Tuning a minibinder against a clostridial RidA protein

The target is a RidA family protein from Clostridia.

Target sequence: MEIQRFDKRPGCSRVVIHNHVAYFTGHVAAGKQPTLREQGEAVLKRYDELFERFGLKKENILYSNAYVQDISKYKEEFEPIFNEWCGTENAPAGVTVQALCADPDYLLELALIVATD

Starting minibinder: GKKDVEKLVEEAIKAVKEEGSVLVTFETKEQALAFLRALKEKSAKVKNFDEAKVDFEKKDQSFYVEPKKGEPMSAYVMLKDGKPAVVLSSLVS

The predicted pose of the binder on its target:
Amino acid sequence: MEIQRFDKRPGCSRVVIHNHVAYFTGHVAAGKQPTLREQGEAVLKRYDELFERFGLKKENILYSNAYVQDISKYKEEFEPIFNEWCGTENAPAGVTVQALCADPDYLLELALIVATD
Amino acid sequence: GKKDVEKLVEEAIKAVKEEGSVLVTFETKEQALAFLRALKEKSAKVKNFDEAKVDFEKKDQSFYVEPKKGEPMSAYVMLKDGKPAVVLSSLVS
């Protein structure tokens, strides 16, 4: 099956689709809101737009990679909105770790792997 | 006029930096195409834009835009409630 790449820039594609799986680049909150919760909401809104565009379903998320600047805030500020957003019946596999993003004003970077059907 | 569409383009580029993406609706496809032409004129680099191939019913294809001032972004078109629209989305990750 052919590899499809969308929204390419030099050195990176926003999403690569192959064998019924979409691999998203990490997304950050463009507005750099002051809290993890607000940046989390902004990142999830970006994914809502992308899911609509590519016809993806939240129940088909396979894996999430979450990189959080301050892991001590994850359980209170991001985990609840992520669980509500994707729903708990079909929760993805995933990992959440503490990391500095390329720009330290980003408190969260989220990369998803999603089945297309 | 031309200055009106240029101002709209500048506002949209700013909105991409502040919000990550922006959707702009138009009354006609020609107005949306005029917006895309103005965006191209305000950009240092544009890849894969072919006005003759723009299809407002296909939103999985996009073109790459590096504004002279602003973030690199993707641009694609769609119909929003039956009206032509342009979506700009930041490629900063």

Every structure and every effect on binding described here comes from computation rather than experiment.

Problem: What does the replacement Y76E do in a strand of the starting binder, our first parent?

Solution: It is computed to be strongly unfavorable. Y76 lies against target R53, and the mutant has no reliable binding pose. Glutamate could in principle pair with arginine, but it probably cannot stand in for the ring's broad surface.

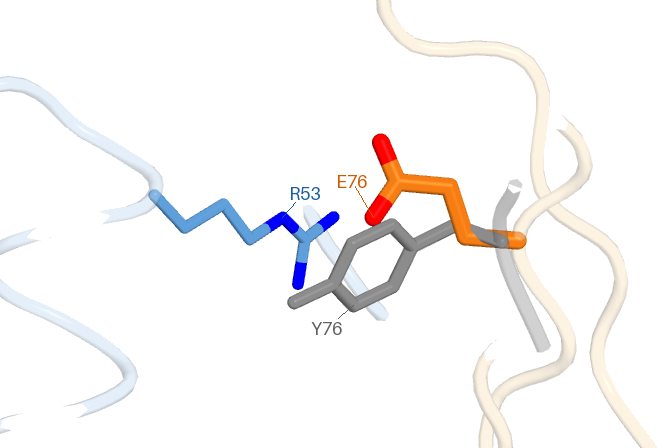
Y76E beside target R53, with the old side chain in gray, the new one in orange and target residues in blue. Each close-up shows one of several predicted models, with close polar atoms joined by dashes; the text counts only contacts that most of the models share.

Problem: How do the loop replacements Q61W and S62Y fare with the strand replacement S74Q?

Solution: Together they are computed to be unfavorable. Binder S62 and S74 both hydrogen-bond to target D7, whereas their larger successors only rest against it. Q74 bonds to target R14 instead, W61 finds no lasting partner, and the pose shifts. Small hydroxyl groups may suit D7 better.

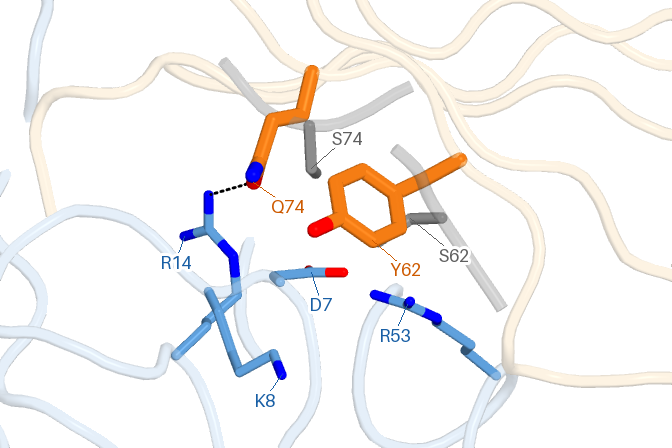
S74Q and S62Y with target D7, K8, R14 and R53.

Problem: What happens with E19K in the binder's first helix, plus Y76F?

Solution: The pair is computed to be unfavorable. Position 19 only grazes target A30 either way, and F76 still lies against target R53. The missing hydroxyl or the reversed charge could be responsible.

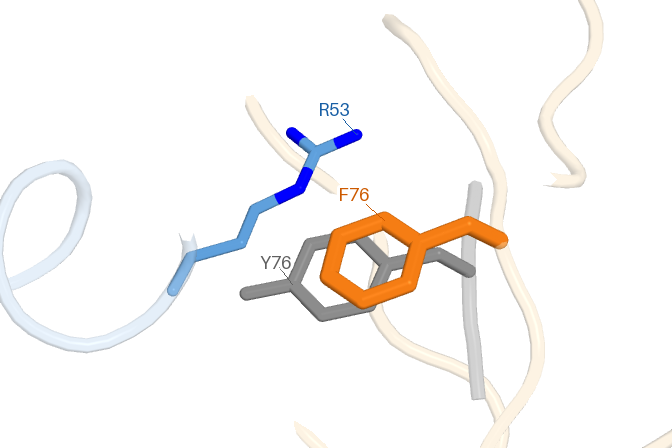
Y76F beside target R53.

Problem: How does V92E, in the binder's tail, affect the complex?

Solution: The computed effect is unfavorable. V92 lightly touches target R9, V28, R46 and Y106, while E92 hydrogen-bonds to Y106. That bond may not repay the cost of bringing a charge into partly nonpolar surroundings.

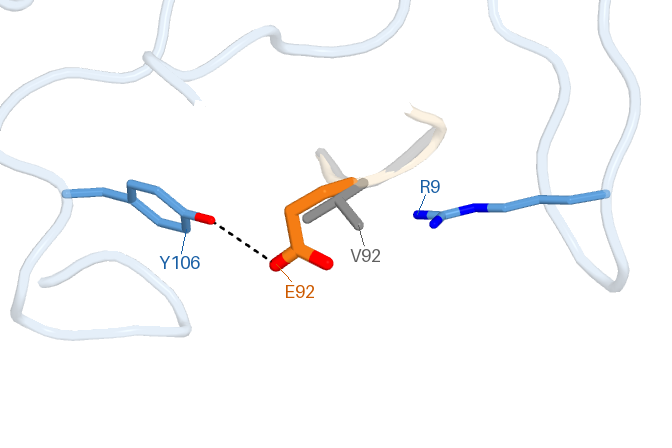
V92E with target R9 and Y106.

Problem: What comes of combining E19K, Y76L and the tail replacement L91N?

Solution: This mutant is computed to be unfavorable. K19 has no persistent contact, and L76 still meets target R53. Binder L91 lies against target D7, R9 and R14, but the polar N91 keeps only R9. Reduced packing is a plausible cause, though no replacement can be singled out.

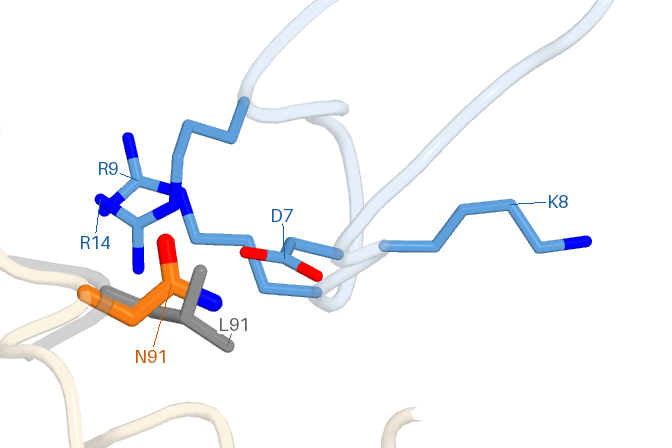
L91N with target D7, K8, R9 and R14.

Problem: What does Y76P do?

Solution: It is computed to be highly unfavorable. The ring that meets target R53 is gone, and no dependable pose emerges. Proline also lacks a backbone NH, so it may disrupt the binder's strand.

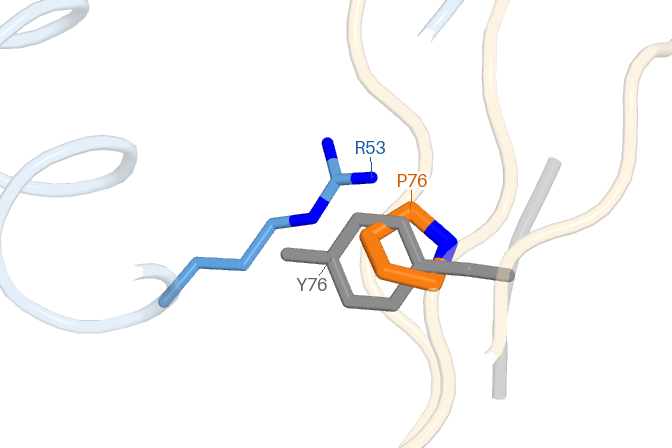
Y76P beside target R53.

Problem: How do the strand replacements K47E and M78R work together?

Solution: They are computed to be favorable, and this mutant becomes the parent. Binder M78 has no lasting partner, but R78 forms a salt bridge with E52 on a target helix. Position 47 stays off the interface. The bridge is the likelier explanation, although neither change is tested alone.

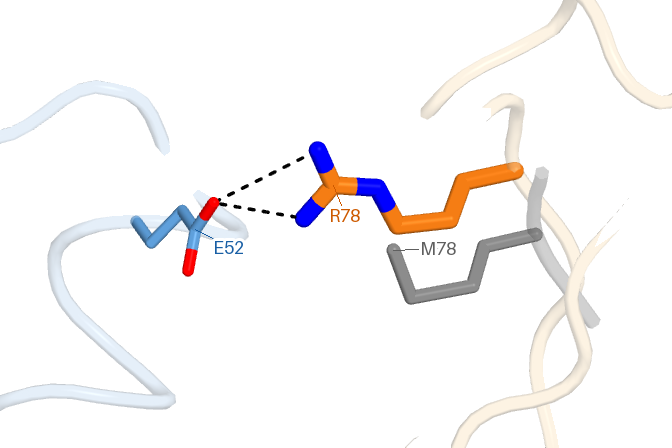
M78R beside target E52.

Problem: What follows from S89E, in the binder's last strand?

Solution: A large unfavorable effect is computed. S89 hydrogen-bonds to target R14 and E49. E89 makes salt bridges with target R14 and R53, but sits close to the acidic D7 and E49. Binder E19 also loses its bridge to target K45, and Y76 its bond to target E49. In this arrangement, repulsion may outweigh attraction.

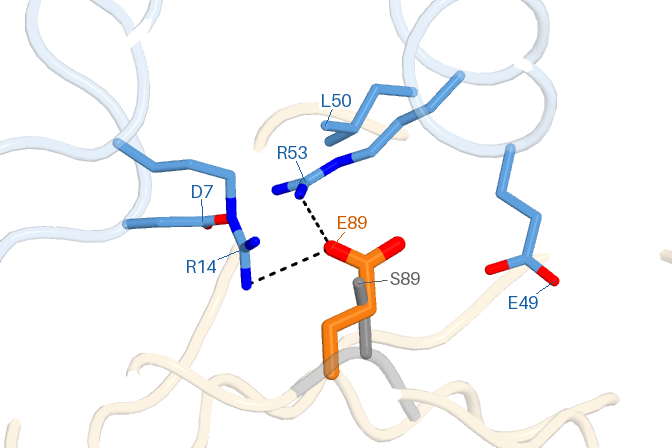
S89E with target D7, R14, E49, L50 and R53.

Problem: What is the effect of Q61D?

Solution: It is computed to be roughly neutral, and the parent stays. Neither residue holds a contact with the target, though binder S89 loses its backbone bond to target R14.

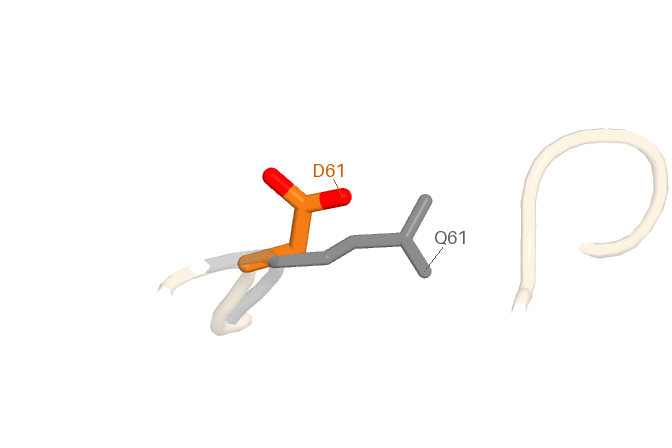
Q61D, with no target residue near enough to draw.

Problem: How does the loop replacement E71D fare?

Solution: The computed result is essentially unchanged, so it is not kept. The side chain shortens but retains its charge, and neither version engages the target.

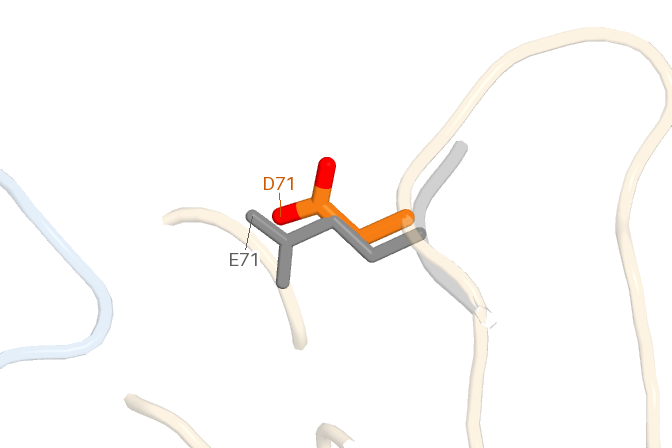
E71D, with no target residue in range.

Problem: What happens when S89E is paired with the strand replacement M73I?

Solution: The combination is computed to be strongly unfavorable. Position 73 stays clear of the target. E89 trades serine's hydrogen bonds for salt bridges with target R14 and R46, while binder S62 loses target R53 and binder L91 loses target D7. Well-matched charges at 89 do not by themselves ensure a gain.

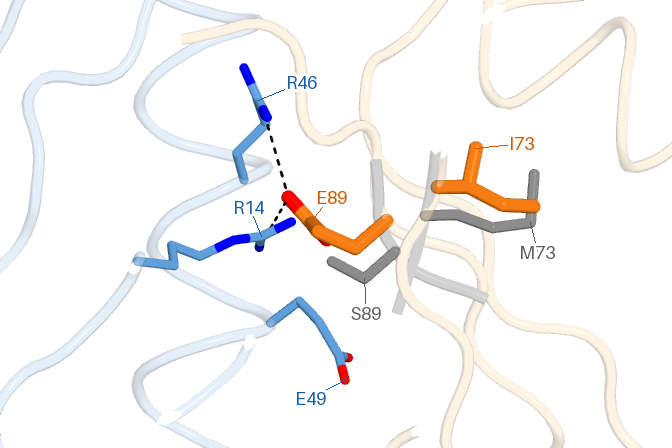
S89E and M73I with target R14, R46 and E49.

Problem: What do L8E in the first helix, V54G in a loop and R78Y do together?

Solution: Their computed effect is very unfavorable. Y78 only brushes target E52, where R78 makes a salt bridge, and binder Y76 lets go of target E49. Positions 8 and 54 do not engage the target, but losing their hydrophobic side chains could also weaken the binder's fold.

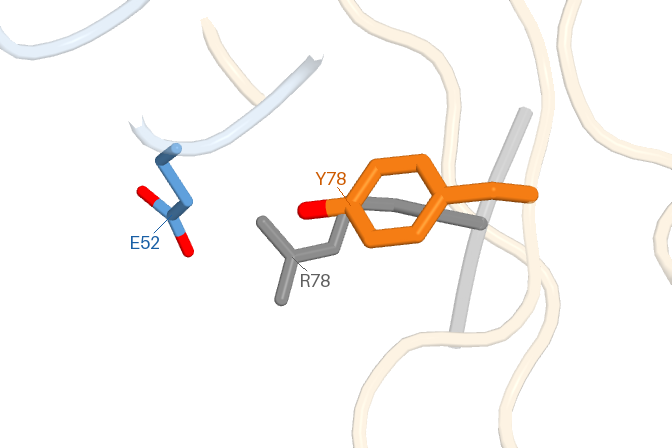
R78Y beside target E52.

Problem: How does the loop replacement F49L fare with Q61D and S89E?

Solution: The trio is computed to be favorable, and all three pass into the new parent. E89 bridges to target R14 and R46. Binder D61, unlike Q61, lies against target F6 and bonds to the backbone of target D7, despite their like charges. Binder R78 adds a bridge to target E49, and K80 gains one to E52.

Binder L49 makes no lasting target contact. Since Q61D alone is neutral and S89E alone is unfavorable, the gain seems to depend on the combination, perhaps through a subtle change in how the binder sits.

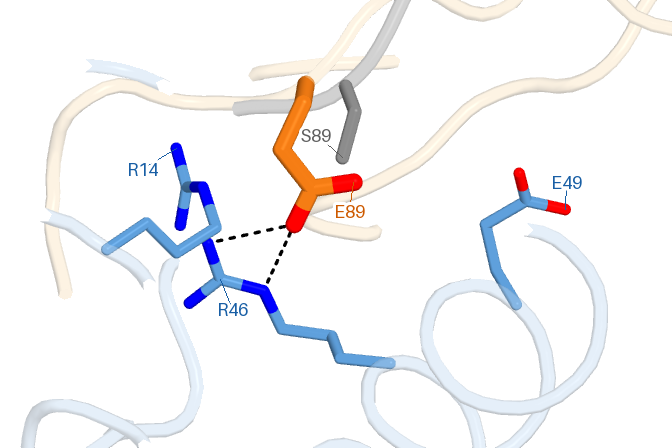
S89E with target R14, R46 and E49.

Problem: What does A52K do in a binder loop?

Solution: It is computed to be strongly unfavorable. Neither residue engages the target, although binder V92 loses contact with target A30. The contacts do not account for so large an effect.

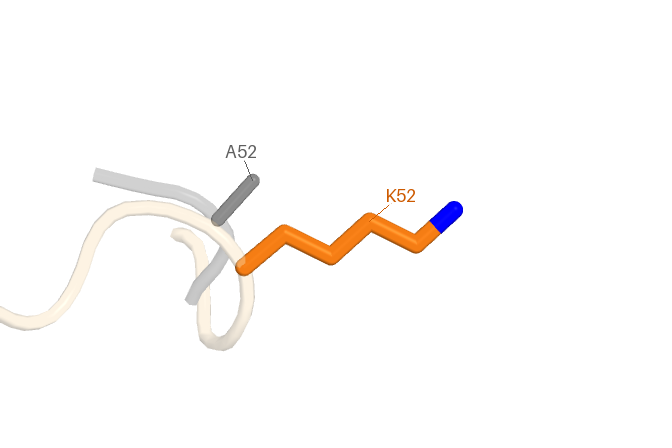
A52K, with no target residue close enough to show.

Problem: What comes of D4E in the first helix and L23I in the first strand?

Solution: The pair is computed to be about neutral and is left behind. Both replacements preserve the side chain's character. Position 4 stays off the interface, and position 23 skims target E49 either way.

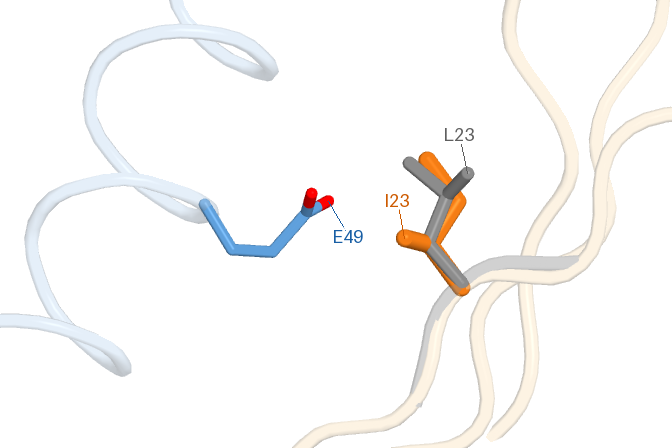
L23I beside target E49.

Problem: How does A15E, in the first helix, affect the design?

Solution: The mutant is computed to be highly unfavorable. Position 15 has no lasting contact before or after. Binder K80 loses its bridge to target E52 while S74 gains a bond to target R14, so the effect appears indirect, perhaps through the helix's fit within the binder.

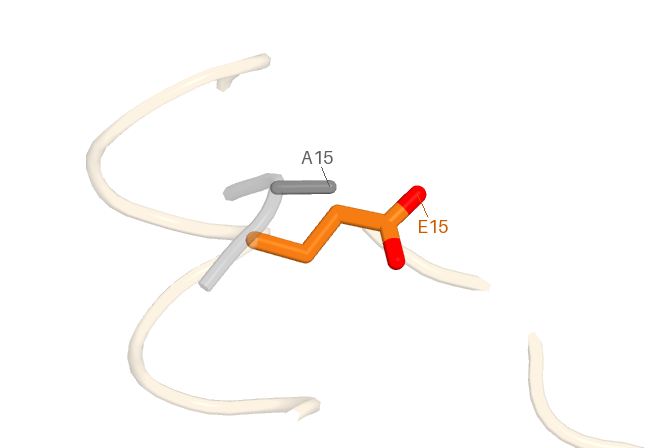
A15E, with no target residue in range.

Problem: What does E71D do in the current parent?

Solution: Here it is computed to be strongly unfavorable. Position 71 still does not engage the target, but binder D61 loses its contacts with target F6 and D7, while K59 gains a bridge to target E52. Why this once-neutral replacement costs so much is unclear, but its effect evidently depends on the parent.

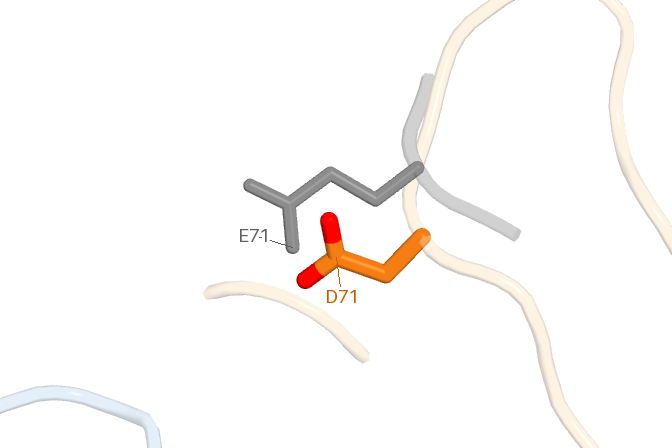
E71D, with no target residue near enough to draw.

Problem: What is the effect of the strand replacement F63Y?

Solution: It is computed to be favorable and is carried forward. Neither ring holds a contact with the target, so the contacts offer no explanation. The added hydroxyl might steady the binder next to D61 and S62.

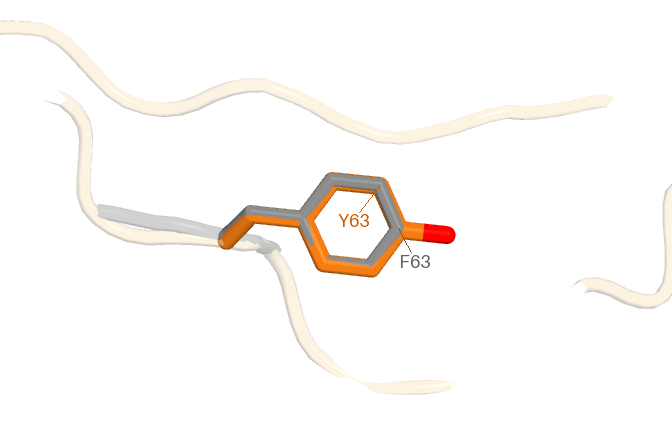
F63Y, with no target residue close enough to show.

Problem: How do the strand replacements R78H and V87I fare together?

Solution: They are computed to be very unfavorable. Binder R78 bridges to target E49 and E52 and lies against R53, and binder V87 rests on target E49. Neither H78 nor I87 keeps those contacts, and binder Y76 and K80 also lose their bonds to this helix. Histidine, shorter and mostly uncharged, is probably a poor substitute, though V87I may share the cost.

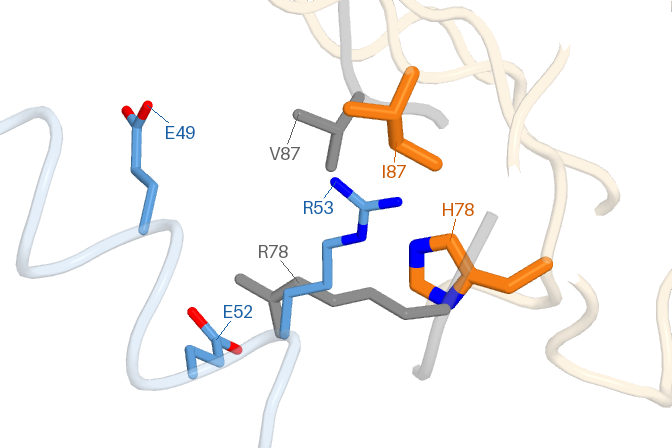
R78H and V87I with target E49, E52 and R53.

The best design is the F63Y mutant, which carries K47E, F49L, Q61D, F63Y, M78R and S89E. It is computed to be far more favorable than the start, with a confidently predicted interface.

Final sequence: GKKDVEKLVEEAIKAVKEEGSVLVTFETKEQALAFLRALKEKSAKVENLDEAKVDFEKKDDSYYVEPKKGEPMSAYVRLKDGKPAVVLESLVS

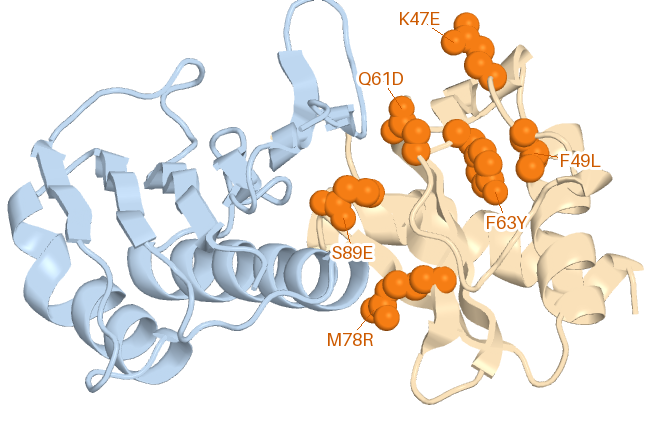
The final complex, with the target in pale blue, the binder in pale orange and side chains that differ from the start as orange spheres.

What does this target want? Along its helix, the predictions favor long, positive side chains at binder 78 and 80, with R78 reaching target E49 and E52, and K80 reaching E52. Beside them, binder Y76 bonds to target E49 and lies against R53, a small hydrophobic V87 rests on E49, and an acidic E19 pairs with target K45.

Target R14 and R46 suit a glutamate at binder 89, but that is favored only in the company of L49 and D61. Short polar residues at binder 61 and 62 meet target F6 and D7. In the tail, hydrophobic L91 lies against target R9 and V92 against A30 and Y106, while the backbone of binder 90, 92 and 93 supplies hydrogen bonds.

The predictions argue against replacing Y76 or R78, putting an acid at 92, or enlarging the serines near target D7, although several of these changes appear only in combinations. They also disfavor A15E, A52K and, in the later parent, E71D, so a position without target contacts is not necessarily free to change.